# A nanobody against the helix and strand of a universal stress protein

The starting design is a 123-residue nanobody that sits across a helix and a neighbouring strand of its target, a universal stress protein from Sutterellaceae. All structures and changes in binding described here are computed, not measured.

Target sequence: MKVLICTDGSTLSEKAVEAAIGVAKPLNAELVGITVIAEASLKGAPETVKRLKQIEEMTKEAGLDCTIKAVVAPAPWIGITETAKEEEVDFVVMASRGMGSIGSLLLGSETQKTLSSIDRPVLVVR

Starting nanobody: AVQLQASGGGFVQPGGSLRLSCAASGFAEAIMRRGWFRQAPGKEREFVSAIMILDGTTYYADSVKGRFTISRDNSKNTVYLQMNSLRAEDTATYYCAADLRYSRKDYYRFHYWGQGTQVTVSS

Numbering runs sequentially along each chain rather than following an antibody scheme. In the binder's first binding loop, CDR1, Phe27 rests on target Ala40 and Val72, Glu29 on target Ser41, Leu42 and Ala45, and Met32 on target Leu52. In CDR2, Leu54 meets target Val49, Leu52 and Ile68.

CDR3 follows the strand, its Leu100 and Tyr102 forming backbone hydrogen bonds with target Ala70 and Ile68, respectively. Binder Arg101 lies over target Thr67 and Lys69, while binder Arg104 and Lys105 form salt bridges with target Glu56 and Asp65. Each step mutates the working design, the best binder so far, and is judged against it.

## CDR1 and its partner loops

Step 1, p.Glu29Phe/p.Asp55Ser/p.Arg104Ser/p.Asp106Arg, is predicted to make the binder far inferior to the starting design. Binder Asp55 and Asp106 have no steady contacts to lose, but serine cannot reproduce Arg104's salt bridge to target Glu56. The variant cannot be placed reliably on the target, so this explanation is tentative.

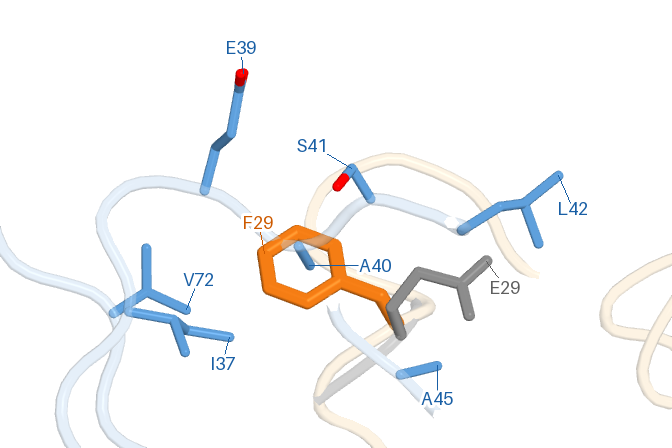
Binder p.Glu29Phe overlaid on the earlier pose near target Ile37, Leu42 and Ala45, with the old side chain gray, the new one orange and target residues blue. In every panel, a dashed line is a polar contact in that particular model; the discussion ignores those that don't recur across predictions.

Step 2 is p.Glu29Ala/p.Tyr102Asn. Predicted outcome: a large loss of affinity. No dependable pose emerges. Alanine offers less surface to target Leu42 and Ala45, and asparagine lacks the ring that binder Tyr102 lays against target Glu56 and Ile68, so reduced packing is a plausible cause.

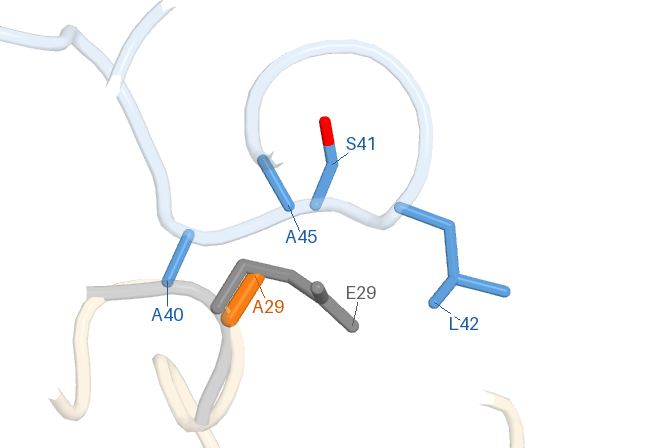
Binder p.Glu29Ala overlaid on the earlier pose, beside target Ser41, Leu42 and Ala45.

All told, the p.Phe27Pro/p.Leu54Gln variant of step 3 is expected to bind far more weakly. Its position is uncertain. Proline removes the ring that meets target Val72, and glutamine brings a polar amide to the nonpolar target Val49, Leu52 and Ile68. Either could be costly.

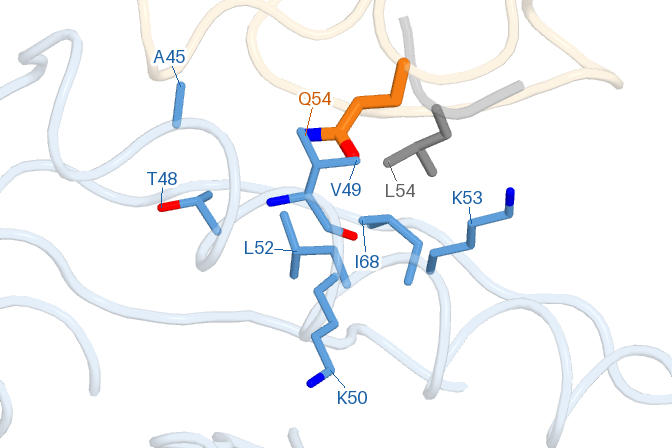
Binder p.Leu54Gln overlaid on the earlier pose, beside target Val49, Leu52 and Ile68.

In step 4, modelling suggests that p.Glu29Phe/p.Arg33Lys gains affinity. Binder Phe29 keeps target Leu42 and Ala45 as partners and trades Ser41 for Ile37, surroundings that suit a ring better than a carboxylate. Binder residue 33 has no steady contact before or after, making Phe29 the likelier contributor, though it is not tested alone. Its presence in step 1 suggests that companion mutations can outweigh it. Both mutations enter the working design.

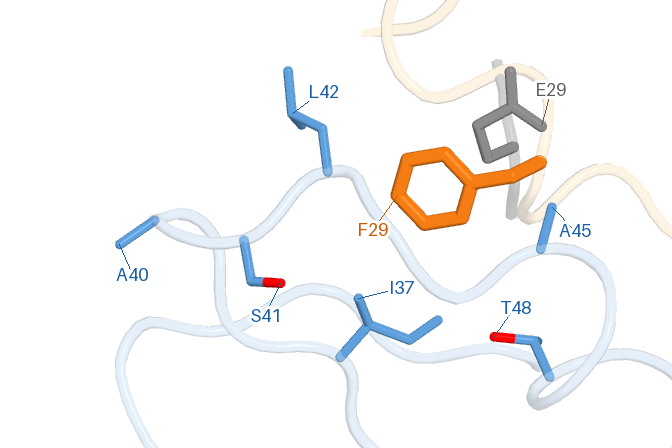
Binder p.Glu29Phe with target Ile37, Ser41, Leu42 and Ala45.

In terms of predicted binding, p.Met32Leu in step 5 makes the binder superior to the working design. Leucine retains methionine's contact with target Leu52 and adds Ile68 and Lys69. Its branched side chain apparently fits better between helix and strand, and the mutation is carried forward.

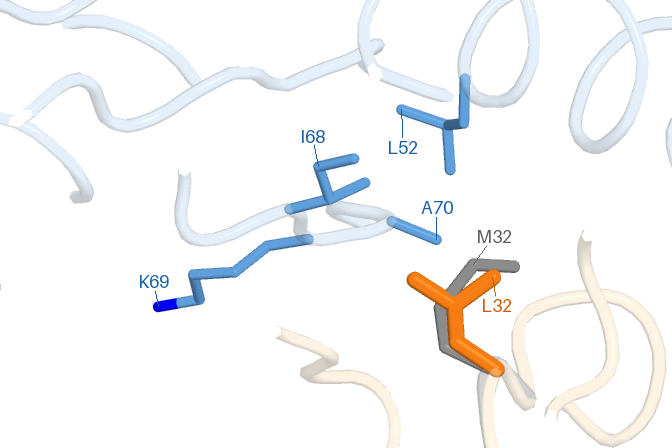
Binder p.Met32Leu with target Leu52, Ile68 and Lys69.

## The target helix

Step 6 is p.Leu54Tyr/p.Arg104Asn. Predicted outcome: a steep fall in affinity. Binder Leu54 by now touches target Val49, Leu52, Lys53, Glu56 and Ile68, of which the bulkier tyrosine keeps only Val49. Binder Asn104 gives up arginine's links to target Glu56, Lys60 and Leu64 and merely grazes Asp65 and Cys66. Binder Leu32 also loses packing. New contacts, including a salt bridge from binder Asp55 to target Lys53, apparently do not compensate.

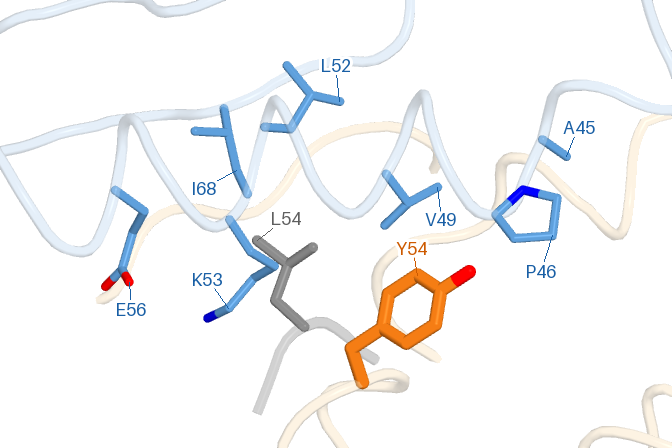
Binder p.Leu54Tyr with target Val49, Leu52, Lys53 and Glu56.

Overall, the p.Leu54Asn/p.Arg104Asp variant of step 7 is computed to bind much more weakly. It has no trustworthy pose, but both changes look mismatched: asparagine is polar where leucine covered nonpolar surface, and aspartate could repel target Glu56, which arginine attracted.

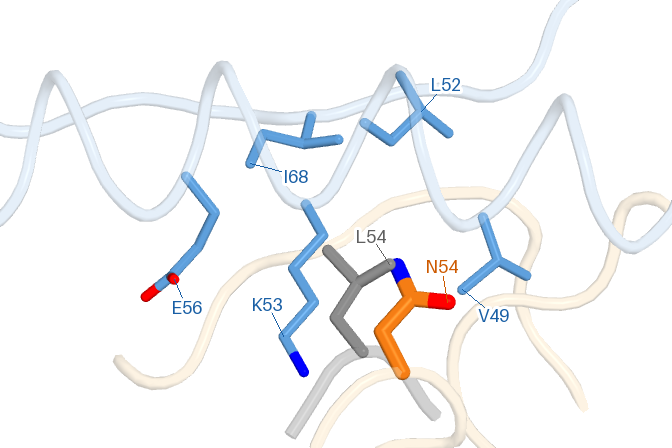
Binder p.Leu54Asn overlaid on the earlier pose, beside target Val49, Leu52 and Ile68.

Modelling of step 8 suggests that with p.Ile53Gly/p.Asp55Ser/p.Arg104Pro/p.His111Asp the binder loses much of its affinity. The new contacts are unresolved. Beforehand, binder Ile53 only brushes target Val49, binder Asp55 sits near the like-charged target Glu56, and binder His111 has no steady partner. Replacing binder Arg104 removes a salt bridge, while proline and glycine may also alter the shapes of their loops.

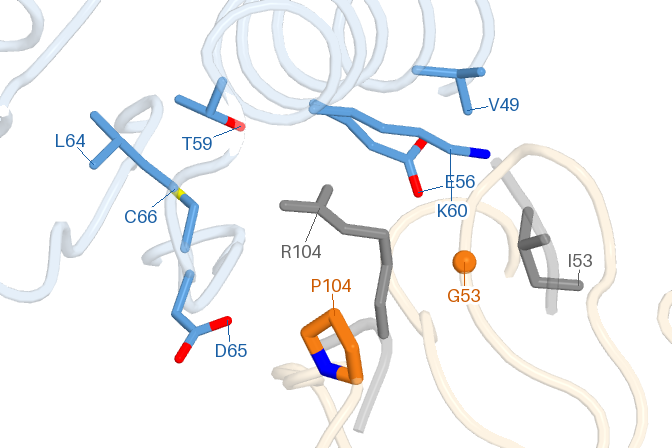
Binder p.Arg104Pro/p.Ile53Gly with target Val49, Glu56, Lys60 and Leu64.

## The target strand and its flanks

Step 9, p.Phe27Asn/p.Phe29Met/p.Arg101Glu/p.Tyr102Asn, is predicted to leave binding far inferior to that of the working design. Aromatic rings disappear from both CDR1 and CDR3, and the charge reverses at binder residue 101, whose arginine now pairs with target Glu87. Without a reliable pose, these effects cannot be separated.

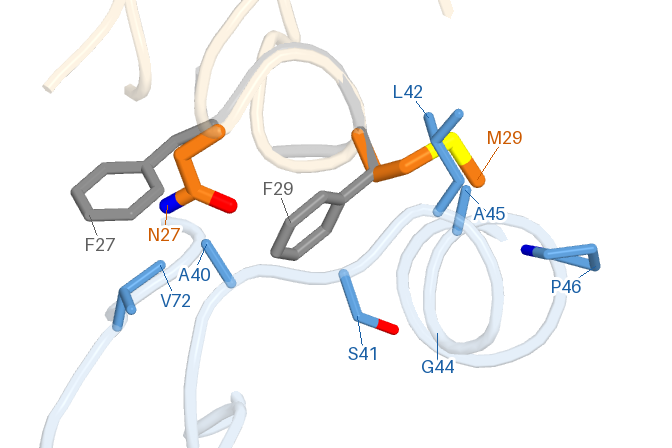
Binder p.Phe29Met/p.Phe27Asn overlaid on the earlier pose, beside target Leu42, Ala45 and Val72.

Step 10 is p.Phe29Ile/p.Leu32Pro/p.Tyr102Gly/p.Ser103Gly. Predicted outcome: a large loss of affinity. The variant finds no convincing placement. Binder Leu32 and Tyr102 both lean on target Ile68, and both side chains are replaced. Consecutive glycines can still form backbone hydrogen bonds, but their flexibility probably makes pairing with the strand more costly.

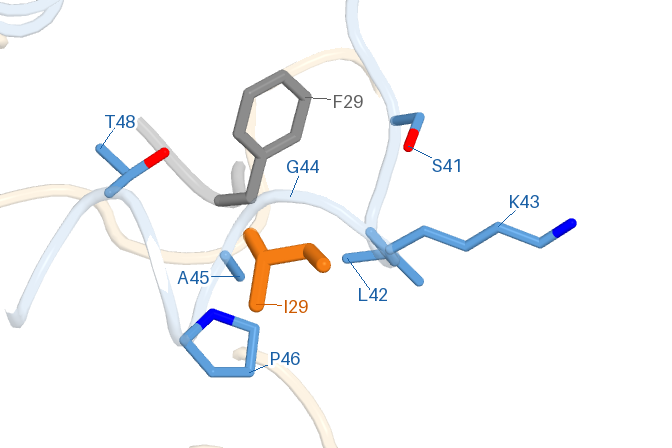
Binder p.Phe29Ile overlaid on the earlier pose, beside target Leu42, Ala45 and Pro46.

All told, the p.Leu54Ile/p.Tyr102Lys variant of step 11 is expected to bind far more weakly. Its pose is unresolved. Isoleucine preserves nonpolar character, whereas flexible, charged lysine is probably a poor substitute for a flat ring against target Ile68, even with target Glu56 nearby.

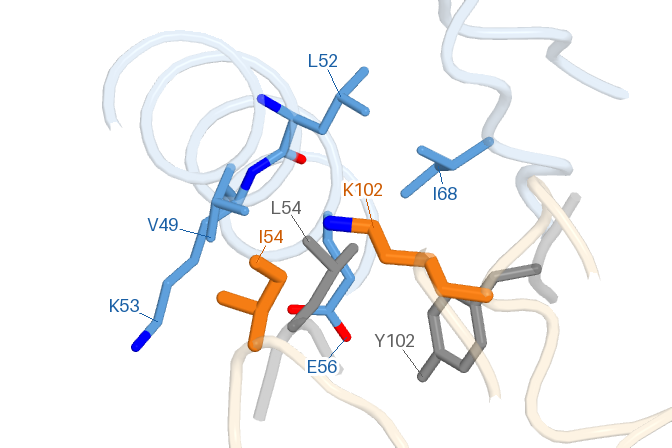
Binder p.Leu54Ile/p.Tyr102Lys overlaid on the earlier pose, beside target Leu52, Glu56 and Ile68.

In step 12, modelling suggests that p.Leu54Ile/p.Ser103Tyr raises affinity. Binder Ile54 keeps target Leu52, Lys53 and Ile68 but releases Val49 and Glu56, and binder Asp55 no longer crowds that glutamate. Where serine only skimmed the strand, binder Tyr103 lies against target Asp65 and Thr67 and hydrogen-bonds to Asp65, which may explain the gain. Both mutations are kept. That isoleucine is tolerated here points to binder Lys102 as the main problem in step 11.

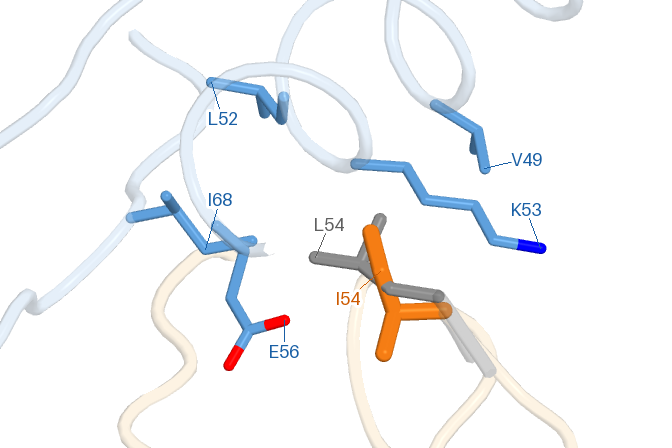
Binder p.Leu54Ile with target Leu52, Lys53 and Ile68.

## Where helix and strand meet

In terms of predicted binding, p.Met52Gly/p.Ile54Leu/p.Tyr103Ser/p.Arg104Lys in step 13 makes the binder superior to the working design. The contacts do not readily explain why. Both mutations of step 12 are reversed, and binder residue 104 exchanges its latest salt bridge, with target Asp65, for a position near the like-charged target Lys60. Binder residue 52 has no steady contact as methionine or glycine. Binder Phe29 does gain target Pro46 and Val49, so the loops may settle differently. This variant becomes the working design.

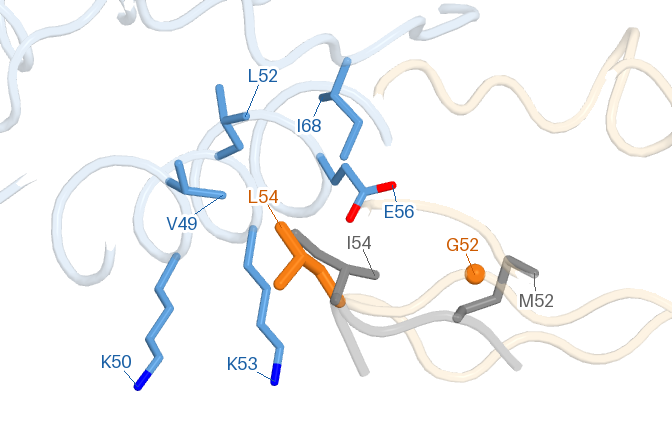
Binder p.Ile54Leu/p.Met52Gly with target Val49, Leu52 and Lys53.

Step 14 is p.Leu32Asp/p.Arg101Glu. Predicted outcome: a sharp drop in affinity. No reliable pose results. In the previous arrangement, aspartate would press a charge against target Leu52 and Ile68, and glutamate would turn the attraction to target Glu87 into repulsion.

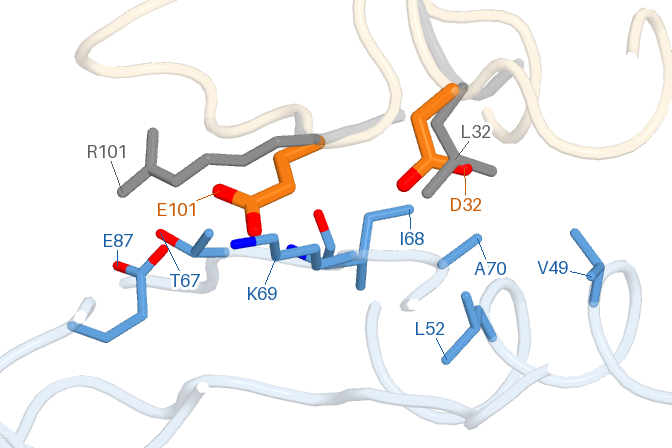
Binder p.Leu32Asp/p.Arg101Glu overlaid on the earlier pose, beside target Leu52, Ile68, Lys69 and Glu87.

Overall, the p.Leu54Phe/p.Ser103Trp variant of step 15 is computed to bind much more weakly. It cannot be positioned with confidence. Phenylalanine may fit poorly against target Leu52 and Lys53, echoing tyrosine in step 6. Tryptophan may be awkward beside target Thr67, although step 12 shows that binder position 103 can accept a ring.

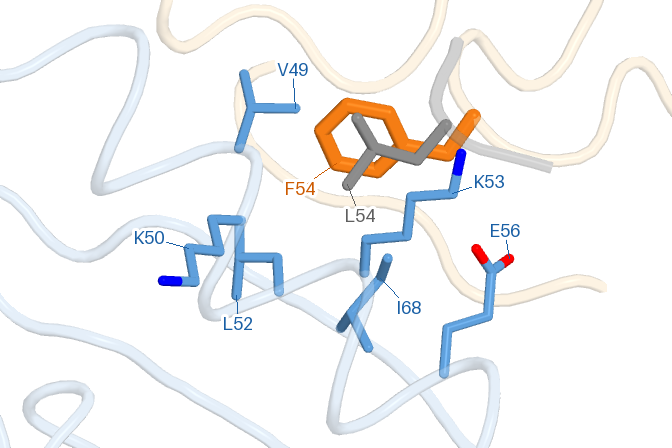
Binder p.Leu54Phe with target Val49, Leu52 and Lys53.

Modelling of step 16 suggests that with p.Gly52Asn/p.Ile53Trp/p.Asp55Ser/p.Arg101Glu the binder loses a great deal of affinity. Binder Asn52 gains a hydrogen bond to target Glu56, and binder Glu101 a salt bridge to target Lys69. However, Glu101 also faces the negative target Glu87, binder Trp53 finds no steady partner, and binder Phe29 and Tyr102 lose their packing against target Val49 and Ile68. Repulsion and lost packing plausibly outweigh the new polar bonds.

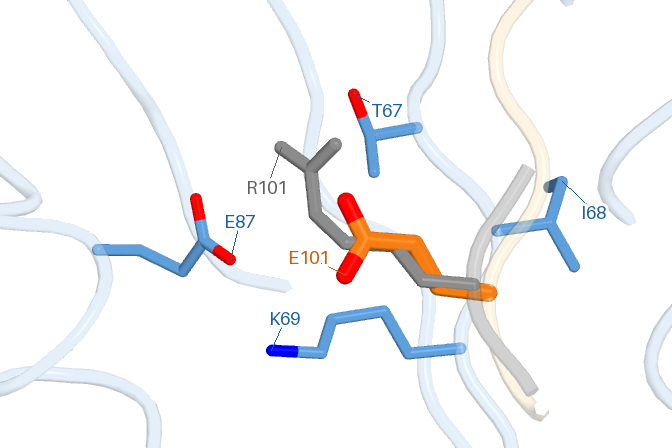
Binder p.Arg101Glu with target Thr67, Lys69 and Glu87.

Step 17, p.Leu32Val/p.Tyr102Leu, is predicted to make the binder far inferior to the working design. The shorter binder Val32 scarcely reaches target Leu52 and Ile68. Binder Leu102 keeps the backbone hydrogen bond to target Ile68 but loses tyrosine's side-chain packing, and binder Phe29 shifts away from target Pro46 and Val49. Nonpolar character seems insufficient without suitable reach and shape.

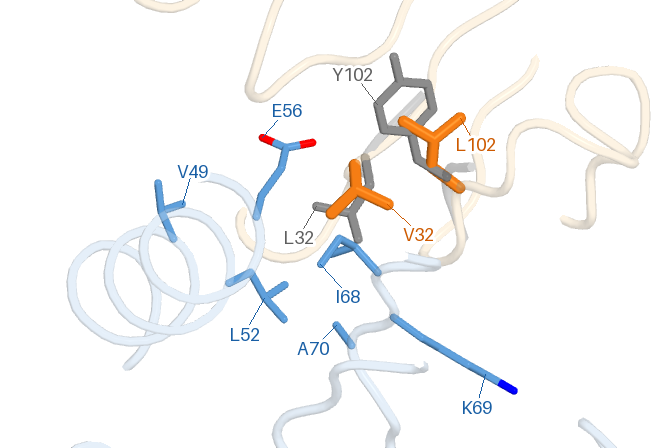
Binder p.Tyr102Leu/p.Leu32Val with target Leu52, Glu56 and Ile68.

Step 18 is p.Asp55Ser. Predicted outcome: essentially no change in affinity. Serine removes a negative charge near target Glu56 and makes only glancing contact, so that repulsion seems to cost little. The losses in steps 1, 8 and 16 therefore probably come from their other mutations. The working design keeps Asp55.

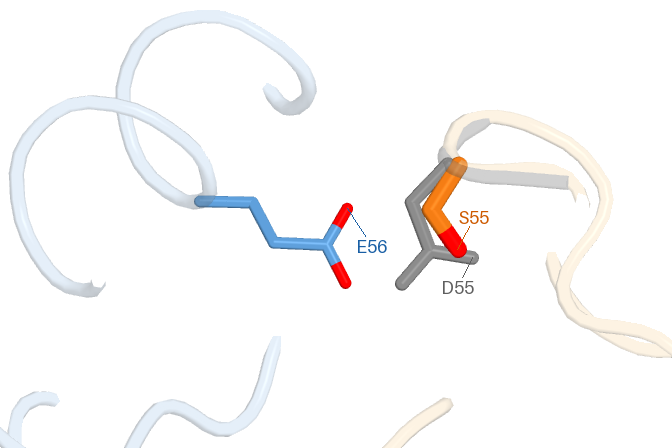
Binder p.Asp55Ser with target Glu56.

## The whole interface

The best design is that of step 13, with predicted binding far better than at the start. Its net mutations are p.Glu29Phe/p.Met32Leu/p.Arg33Lys/p.Met52Gly/p.Arg104Lys.

Final nanobody: AVQLQASGGGFVQPGGSLRLSCAASGFAFAILKRGWFRQAPGKEREFVSAIGILDGTTYYADSVKGRFTISRDNSKNTVYLQMNSLRAEDTATYYCAADLRYSKKDYYRFHYWGQGTQVTVSS

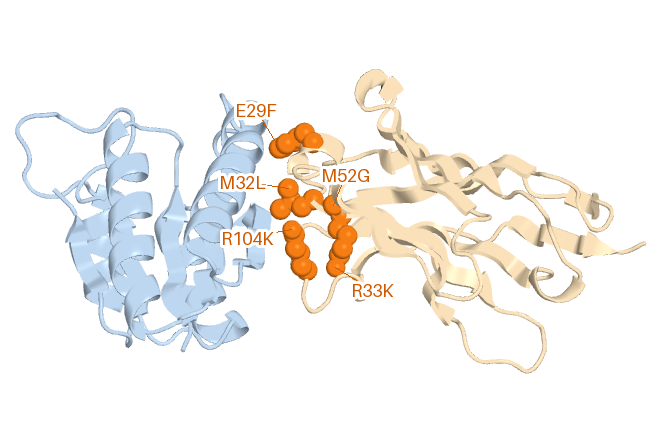
The final complex, with the target pale blue, the binder pale orange and side chains that differ from the start as orange spheres.

The predictions favor closely fitted nonpolar side chains across this target's helix and strand. Binder Phe29 covers target Ile37, Ala45, Pro46 and Val49, and binder Phe27 meets target Val72. Binder Leu32, the only gain isolated by a single mutation, spans target Leu52, Ile68 and Lys69. Binder position 54 does best with leucine or isoleucine.

In CDR3, the favored designs keep the backbone pairing of Leu100 and Tyr102, the ring of Tyr102, and positive charges at Arg101, facing target Glu87, and Lys105, facing target Glu30 and Asp65. Binder position 103 accepts serine or tyrosine, and 104 arginine or lysine.

The predictions disfavor binders that put polar or aromatic residues at 54, shorten or charge 32, place an acid at 101, remove the ring at 102 or give up the long basic side chain at 104. These warnings come from combined mutations, so each is an inference from recurring losses.